Mutating a nanobody against a DUF2218 domain-containing protein

The surface covered by the nanobody consisted of β-strands and nearby loops of the target, a DUF2218 domain-containing protein from Phenylobacterium sp., and mixed small polar, aliphatic and charged side chains. All structures and outcomes were computed, and none was tested experimentally.

Target sequence: MRSSSTIVTDHSHLYMAQLCHHFVDGAVAVLRDREGRIAFEAGEVYLRSSPVTLMILAQAPEPEALSVLEQTVEDQLRRLAEREPDLDVEWRRAPQPVDARP

Starting nanobody: QVQLVESGGGLVQPGGSLRLSCAASGFTADGAIMGWFRQDPGKEREFVAALRWSSGRAAYADSVKGRFTISRDNAKNTLYLQMNNPKPEDTAVYYCARLLDYDDVDDRDNYGYWGQGTQVTVSS

This is the structural model for those sequences.
């Protein structure tokens, strides 16, 4: 199961680096250039930054595990993003074929 | 159905200001990411700014940072681009658009709904 979030921010690279750095204790975190990866026991989180976008992709075998990954990463991102209060982190699960667009 | 209608374009002097509007209809903007692009004749549309509607969080192309501001008015369902200190290089047709493919917000190919554009001309 997969879930993604597209975050509009001009602090994308900073947030990605800080997320990877924060989770190094309980997980395997790799940060390279504009990409990051955090491997938890329950699943994986991939990050990519561009100058105006932070992309986060979470993968887990079960819906409950996926929800834990989503909340874990979102909670930490919100703590990091104190200069951007109410940062909008909306998760989109793998789209249904008929619901792929609005 | 979704419709985007730009207005507010025209002639402006360097160092002046101009505000563009994009009236949106046919959808609730909640959750949407919307952007402004611009186009010179014979060139591809170029990213100017994007905004997540729910939070008002915005990001900008380097060429307009500090001069342009994207904003929105929930009550009017309208997106704005405030253009301060415009330069002759800002002369273009300006388009508003709604993100369709939720990936990089500065990539025009990820946008699905476009207005018809409004001309901005900065006198030299």
């Amino acid at each position: 199961m997969r879930s993604s979030s597209t975050i509009v921010t001009d602090h994308s690279h900073l947030y990605m680096a800080q997320l990877c750095h924060h989770f190094v204790d309980g997980a395997v975190a790799v940060l390279r250039d504009r990409e990051g990866r955090i491997a938890f026991e329950a699943g994986e989180v991939y990050l990519r930054s561009s100058p105006v976008t932070l992309m986060i992709l979470a993968q887990a075998p079960e819906p409950e595990a996926l929800s834990v990954l989503e909340q874990t990463v979102e909670d930490q991102l919100r703590r990091l993003a104190e200069r951007e209060p109410d940062l909008d982190v909306e998760w989109r699960r793998a789209p249904q074929p008929v619901d792929a667009r609005p | 159905q979704v419709q985007l209608v730009e207005s507010g374009g025209g002639l402006v002097q360097p160092g002046g200001s101009l505000r563009l509007s994009c009236a949106a209809s046919g959808f609730t903007a909640d959750g949407a990411i919307m952007g402004w692009f611009r186009q010179d004749p014979g060139k591809e549309r170029e990213f100017v700014a994007a905004l997540r509607w729910s939070s008002g969080r915005a990001a900008y192309a380097d060429s307009v940072k500090g001069r342009f501001t994207i904003s929105r008015d929930n009550a009017k369902n309208t997106l704005y681009l405030q253009m301060n200190n415009p330069k002759p290089e800002d002369t273009a047709v300006y388009y508003c658009a709604r993100l369709l493919d939720y990936d990089d917000v500065d990539d025009r190919d990820n946008y699905g709904y476009w207005g018809q554009g409004t001309q901005v001309t900065v006198s030299s």

Residues were numbered sequentially along each chain, not by an antibody scheme. Each mutant was made from, and compared with, the best nanobody so far, termed the template.

(1) The first mutant combined Arg57Tyr in CDR2 with Tyr102Gly and Tyr113Phe in CDR3. Arg57 had grazed the target's Val8 and Glu84–Leu87 loop, Tyr102 had packed against Thr6 and Arg92 with a backbone hydrogen bond to Thr6, and Tyr113 had no persistent contact. Predicted affinity fell sharply, and no reliable pose emerged. Lost packing at position 102 may have contributed, but no mutation was isolated.

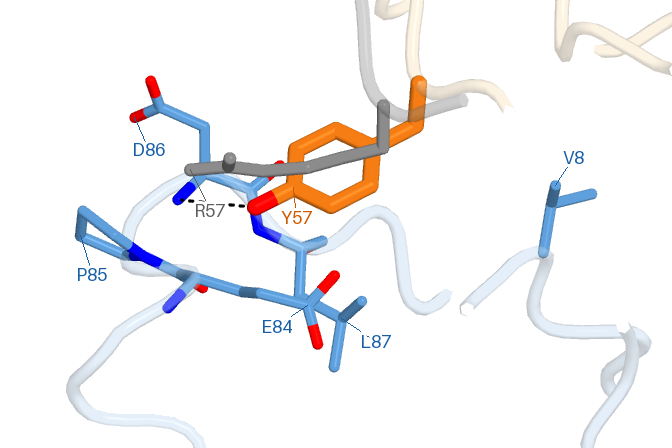
Arg57Tyr beside target Val8 and Glu84–Leu87, with the old side chain gray, the new one orange and target residues blue. The close-ups each come from a single predicted structure, whose polar contacts are dashed; only those that persist from model to model count as bonds in the text.

(2) Ser55Phe replaced a CDR2 serine that rested against the target's Asp88. Predicted binding was reduced, and the complex could not be modelled with confidence. A bulky nonpolar ring probably suited this acidic loop poorly.

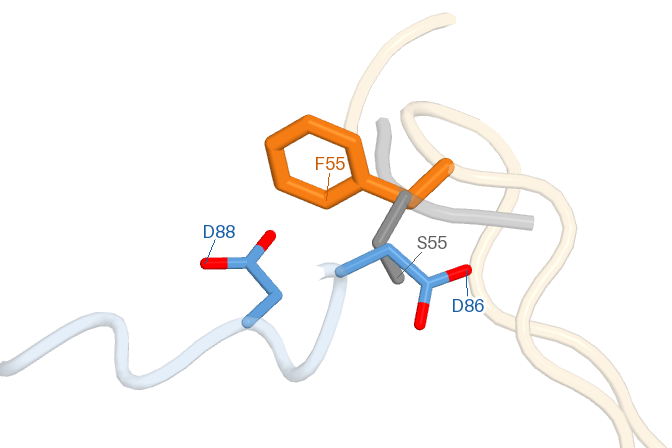
Ser55Phe with target Asp86 and Asp88.

(3) Ser54Arg, also in CDR2, altered a residue hydrogen-bonded to the target's Asp88. It was predicted to be harmless, but offered no advantage and was not retained. The arginine only brushed Asp88, forming no salt bridge, while the binder's Ile33 gained packing against target Thr6.

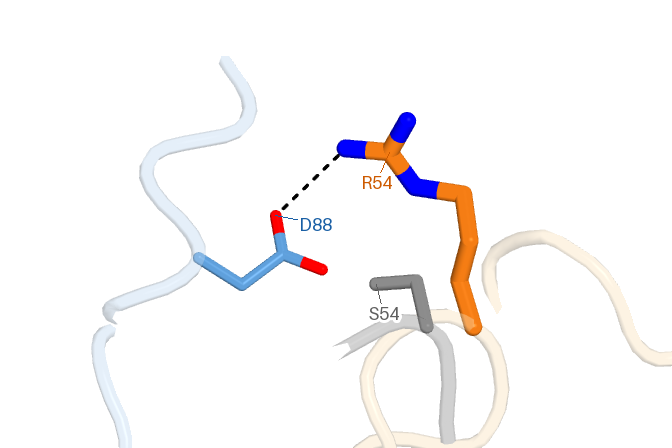
Ser54Arg with target Asp88.

(4) In CDR3, Asp103 formed a salt bridge with the target's Arg48, and the mutation Asp103Tyr was made there. Predicted affinity was much lower, with no dependable pose. Tyrosine carries no negative charge, so loss of the ion pair was a likely cause.

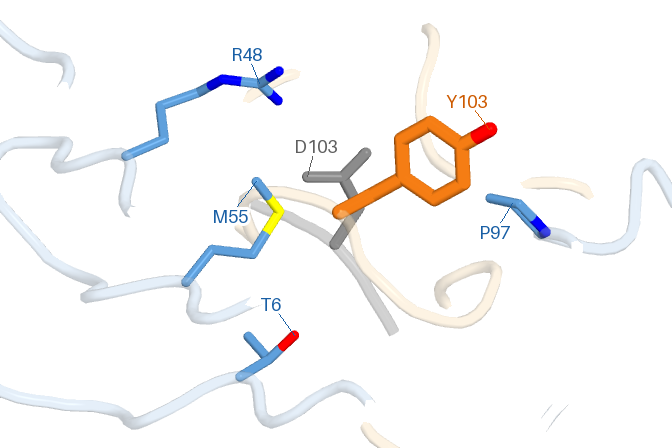
Asp103Tyr with target Thr6, Arg48, Met55 and Pro97.

(5) Arg57Ile, Asp103Glu and Asp104Asn were introduced together. Arg57 had lain loosely against the target's Val8 and Glu84–Leu87, and both aspartates had paired with its Arg48. The modelled interface deteriorated severely, and the nanobody's placement became uncertain. Lengthening one acid and neutralising the other may have disrupted the pairing, although the isoleucine could also have been responsible.

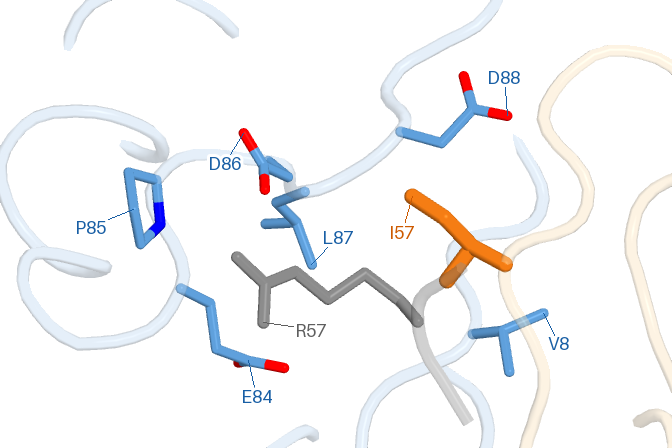
Arg57Ile with target Val8 and Glu84–Asp88.

(6) Asp103Phe again replaced a salt-bridge partner of the target's Arg48. The mutation was predicted to be very harmful and yielded no trustworthy pose. The similar results for tyrosine and phenylalanine suggested that this site needed the charge of aspartate, its small size, or both.

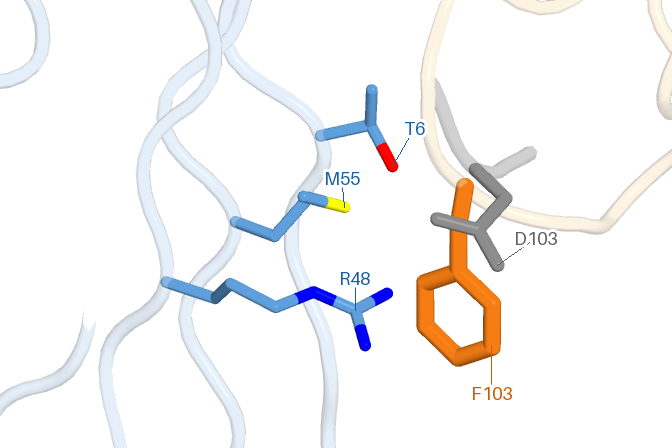
Asp103Phe with target Thr6, Arg48 and Met55.

(7) Leu100Gln and Val105Ile both lay in CDR3. Leu100 had no stable contact, whereas Val105 packed against the target's Val52 and made a backbone hydrogen bond to Thr53. Predicted affinity rose, and this mutant became the template. Ile105 kept both contacts and also reached Val8, and the binder's Asp104 now packed against Ser50. Gln100 stayed clear of the target, so fuller hydrophobic packing by isoleucine was the likelier explanation, though it was not tested alone.

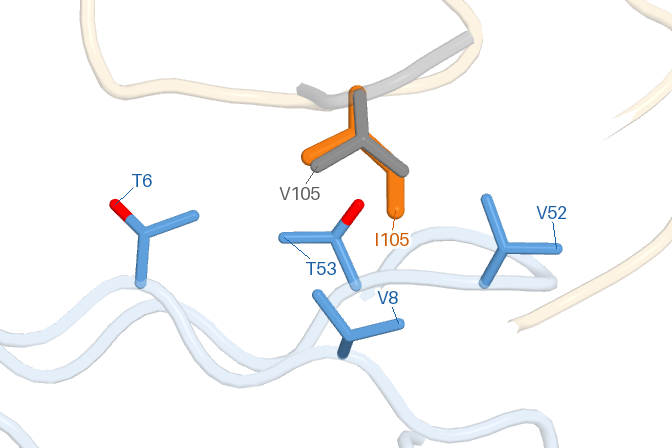
Val105Ile with target Thr6, Val8, Val52 and Thr53.

(8) Ser54Thr, Arg57Trp and Tyr102Ala were applied to the new template. There, Ser54 hydrogen-bonded to the target's Asp88, Arg57 packed against Val8, Glu84 and Leu87 and formed a salt bridge with Glu84, and Tyr102 contacted Thr6 and Arg92. Predicted binding was greatly reduced, leaving no credible pose. Losing the arginine's charge or the tyrosine's packing could have mattered, but the effects could not be separated.

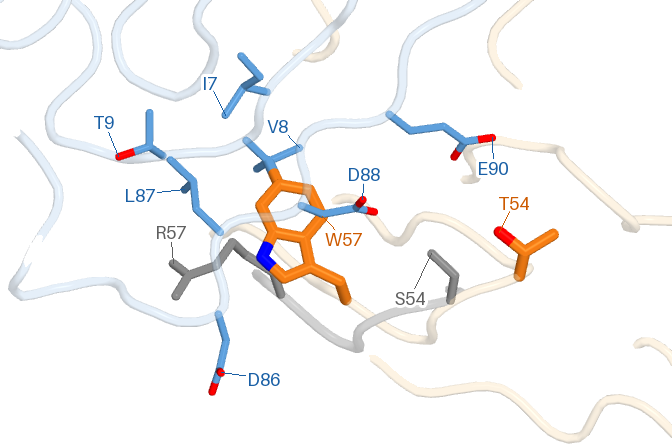
Arg57Trp and Ser54Thr with target Ile7–Thr9, Asp86–Asp88 and Glu90.

(9) Tyr102Val and Asp106Leu changed two CDR3 residues, the first lying against the target's Thr6 and Arg92 and the second against Val52. Predicted affinity fell steeply, and no binding mode could be assigned reliably. Leucine might have seemed a natural neighbour for valine, but the pair of mutations removed polar groups and a negative charge from a loop that faced two target arginines.

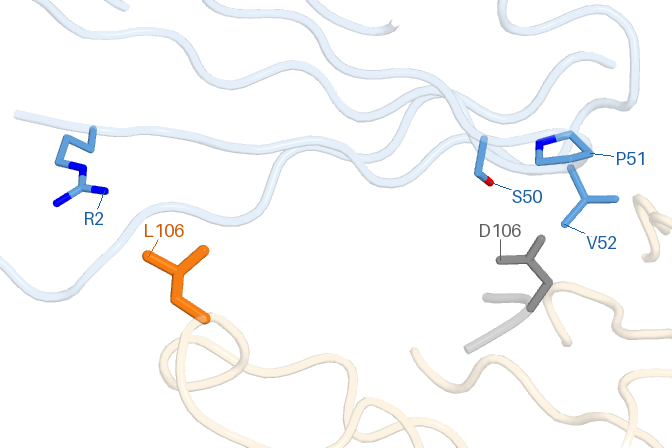
Asp106Leu, superimposed on the template's pose, with target Arg2 and Ser50–Val52.

(10) Arg57Leu singled out the arginine that paired with the target's Glu84 and packed against Val8 and Leu87. The mutation was predicted to be harmful. Leucine retained only the Leu87 contact. Although the binder's Ile33 gained packing on Val8, Ser55 lost its hydrogen bond to Asp88 and Asp104 its packing on Ser50. Arginine's reach and positive charge appeared to suit the acidic loop better than hydrophobicity alone.

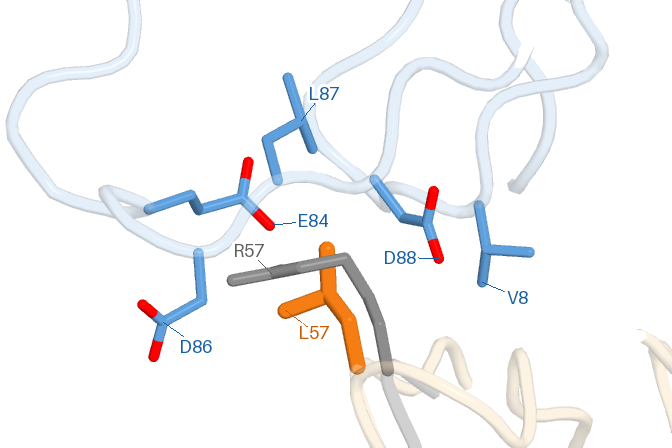
Arg57Leu with target Val8, Glu84 and Asp86–Asp88.

(11) Ala59Gly in CDR2 was combined with Tyr102Pro and Ile105Leu. Ala59 had touched the target's Val52, Tyr102 had packed on Thr6 and Arg92, and Ile105 on Val8 and Val52, the last two also making backbone hydrogen bonds. The modelled interface deteriorated markedly, and no convincing pose remained. Proline restricts the backbone and lacks an amide hydrogen, so it may have disturbed CDR3, but its role was not isolated.

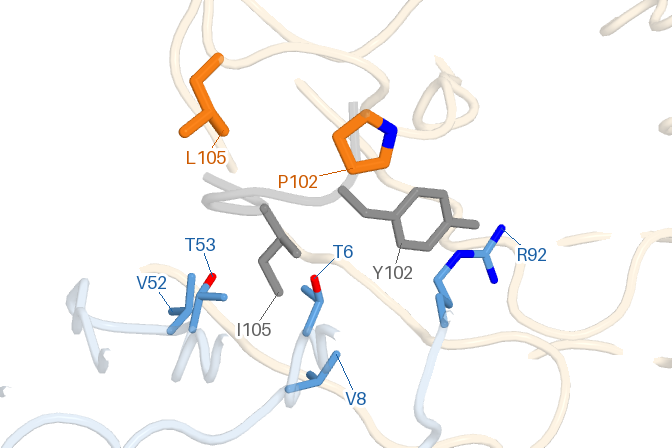
Ile105Leu and Tyr102Pro, superimposed on the template's pose, with target Thr6, Val8, Val52, Thr53 and Arg92.

(12) Arg52Leu in CDR2 was combined with Ala59Gly and Tyr102Asp. Arg52 had formed salt bridges with the target's Asp88 and Glu90 and a hydrogen bond to the Thr6 backbone, but lay close to the like-charged Arg92. Ala59 had touched Val52, and Tyr102 had contacted Thr6 and Arg92. Predicted binding was improved, and all three mutations were carried forward. Leu52 packed against Val8 and Asp88, while Gly59 made only glancing contacts. Asp102 lay along Ser4–Thr6, hydrogen-bonded to Ser4 and Thr6, and formed a salt bridge with Arg92. The binder's Asp103 gained a backbone hydrogen bond to Thr6, and Asp106 a hydrogen bond to Ser50. Exchanging repulsion for attraction around Arg92 plausibly helped, though the gain belonged to the set.

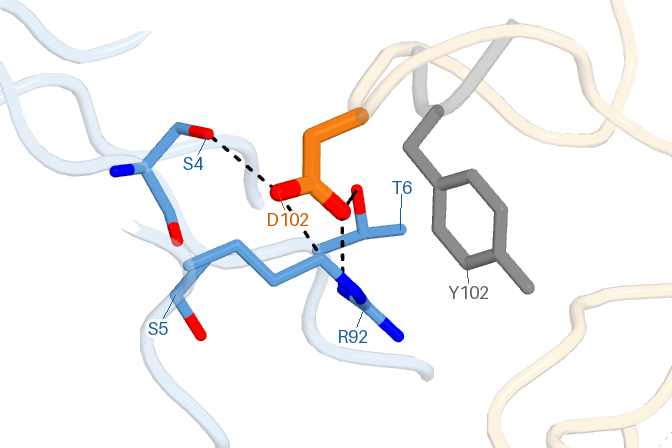
Tyr102Asp with target Ser4, Ser5, Thr6 and Arg92.

(13) Gly59Ala restored the original residue where glycine only skimmed the target's Val8 and Val52. Predicted affinity was lower. Alanine packed against Val52, but the binder's Leu52 lost its contact with Val8. The methyl group may have kept CDR2 from settling closely, which supported a contribution from glycine in this template.

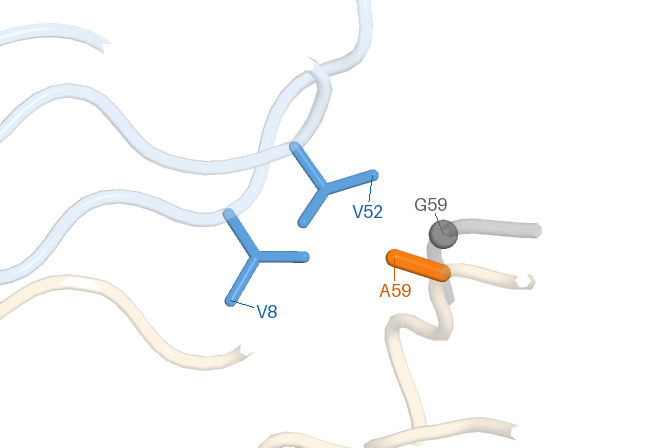
Gly59Ala with target Val8 and Val52.

(14) Gly31Leu altered a CDR1 residue whose backbone hydrogen-bonded to the target's Arg92. Predicted binding was essentially unchanged, and the template was kept. The bond persisted, as expected of a main-chain interaction, and leucine added no contact.

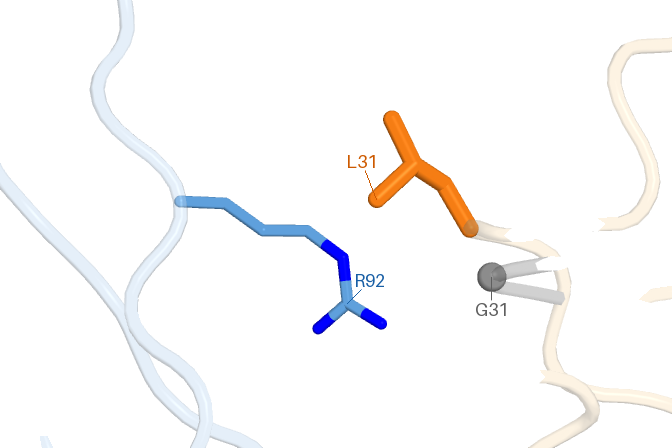
Gly31Leu with target Arg92.

(15) Ser54Arg was revisited in the current template, where the serine hydrogen-bonded to the target's Glu90. The mutation was predicted to be helpful and was adopted. Arg54 packed against Glu90 and formed a salt bridge with it, and the binder's Arg57 gained packing on Asp88. The contrast with mutant 3 may have arisen because the binder's Arg52, now replaced, no longer occupied Glu90.

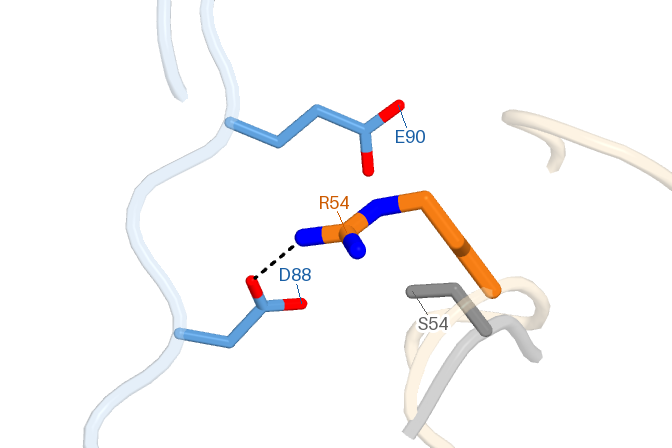
Ser54Arg with target Asp88 and Glu90.

(16) Ile33Arg in CDR1 was paired with Asp102Thr. Ile33 had packed against the target's Thr6, and Asp102 had bonded to Ser4, Thr6 and Arg92. Predicted affinity fell. Thr102 kept its packing and the Ser4 hydrogen bond but lost the Thr6 hydrogen bond and the salt bridge, while Arg33 packed on Thr6 and brought positive charge against Arg92. The binder's Asp104 gained contact with Thr53, and Arg57 lost its packing on Asp88. Either mutation could have worsened the electrostatics around Arg92.

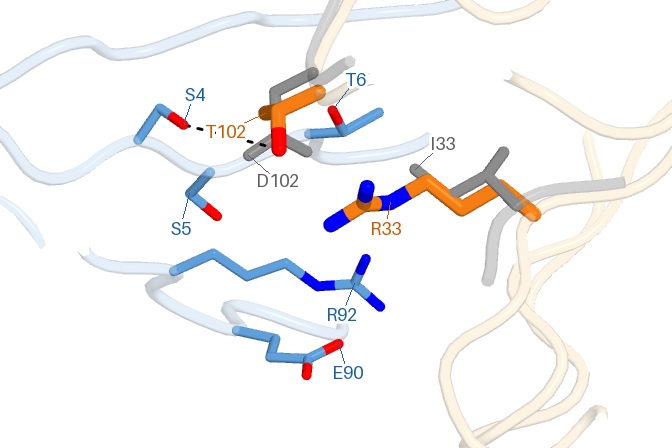
Asp102Thr and Ile33Arg with target Ser4–Thr6, Glu90 and Arg92.

Mutant 15 was the best design overall, carrying Arg52Leu, Ser54Arg, Ala59Gly, Leu100Gln, Tyr102Asp and Val105Ile. Its interface was modelled with confidence, and its predicted affinity was much higher than that of the starting nanobody.

Final nanobody: QVQLVESGGGLVQPGGSLRLSCAASGFTADGAIMGWFRQDPGKEREFVAALLWRSGRAGYADSVKGRFTISRDNAKNTLYLQMNNPKPEDTAVYYCARLQDDDDIDDRDNYGYWGQGTQVTVSS

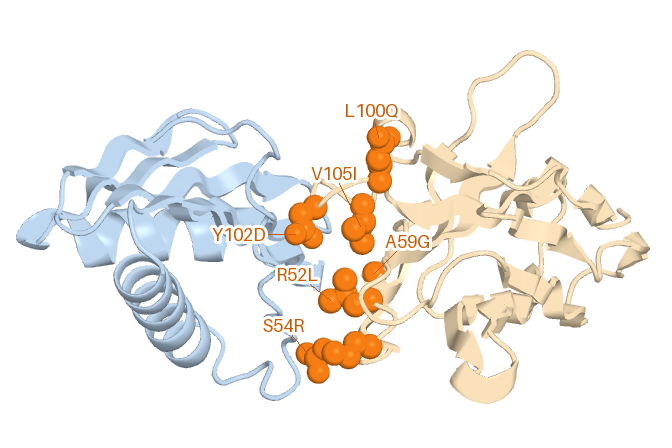
The final complex, with the target pale blue, the nanobody pale orange and side chains differing from the start as orange spheres.

The predictions favored a binder that matched the target's charges region by region. In CDR3, Asp102 met the target's Arg92 and Ser4–Thr6 strand, Asp103 and Asp104 met Arg48, and Asp106 bonded to Ser50. In CDR2, Arg54 paired with Glu90, Arg57 with Glu84 and Asp86, and the small, polar Ser55 bonded to Asp88. The target's Val8 and Val52 were best covered by nonpolar residues, namely Leu52, Ile105 and the framework's Phe47, with glycine at position 59 apparently leaving room. The predictions disfavored aromatic rings at binder positions 55 and 103, leucine at 57 and, less certainly, positive charge beside the target's Arg92.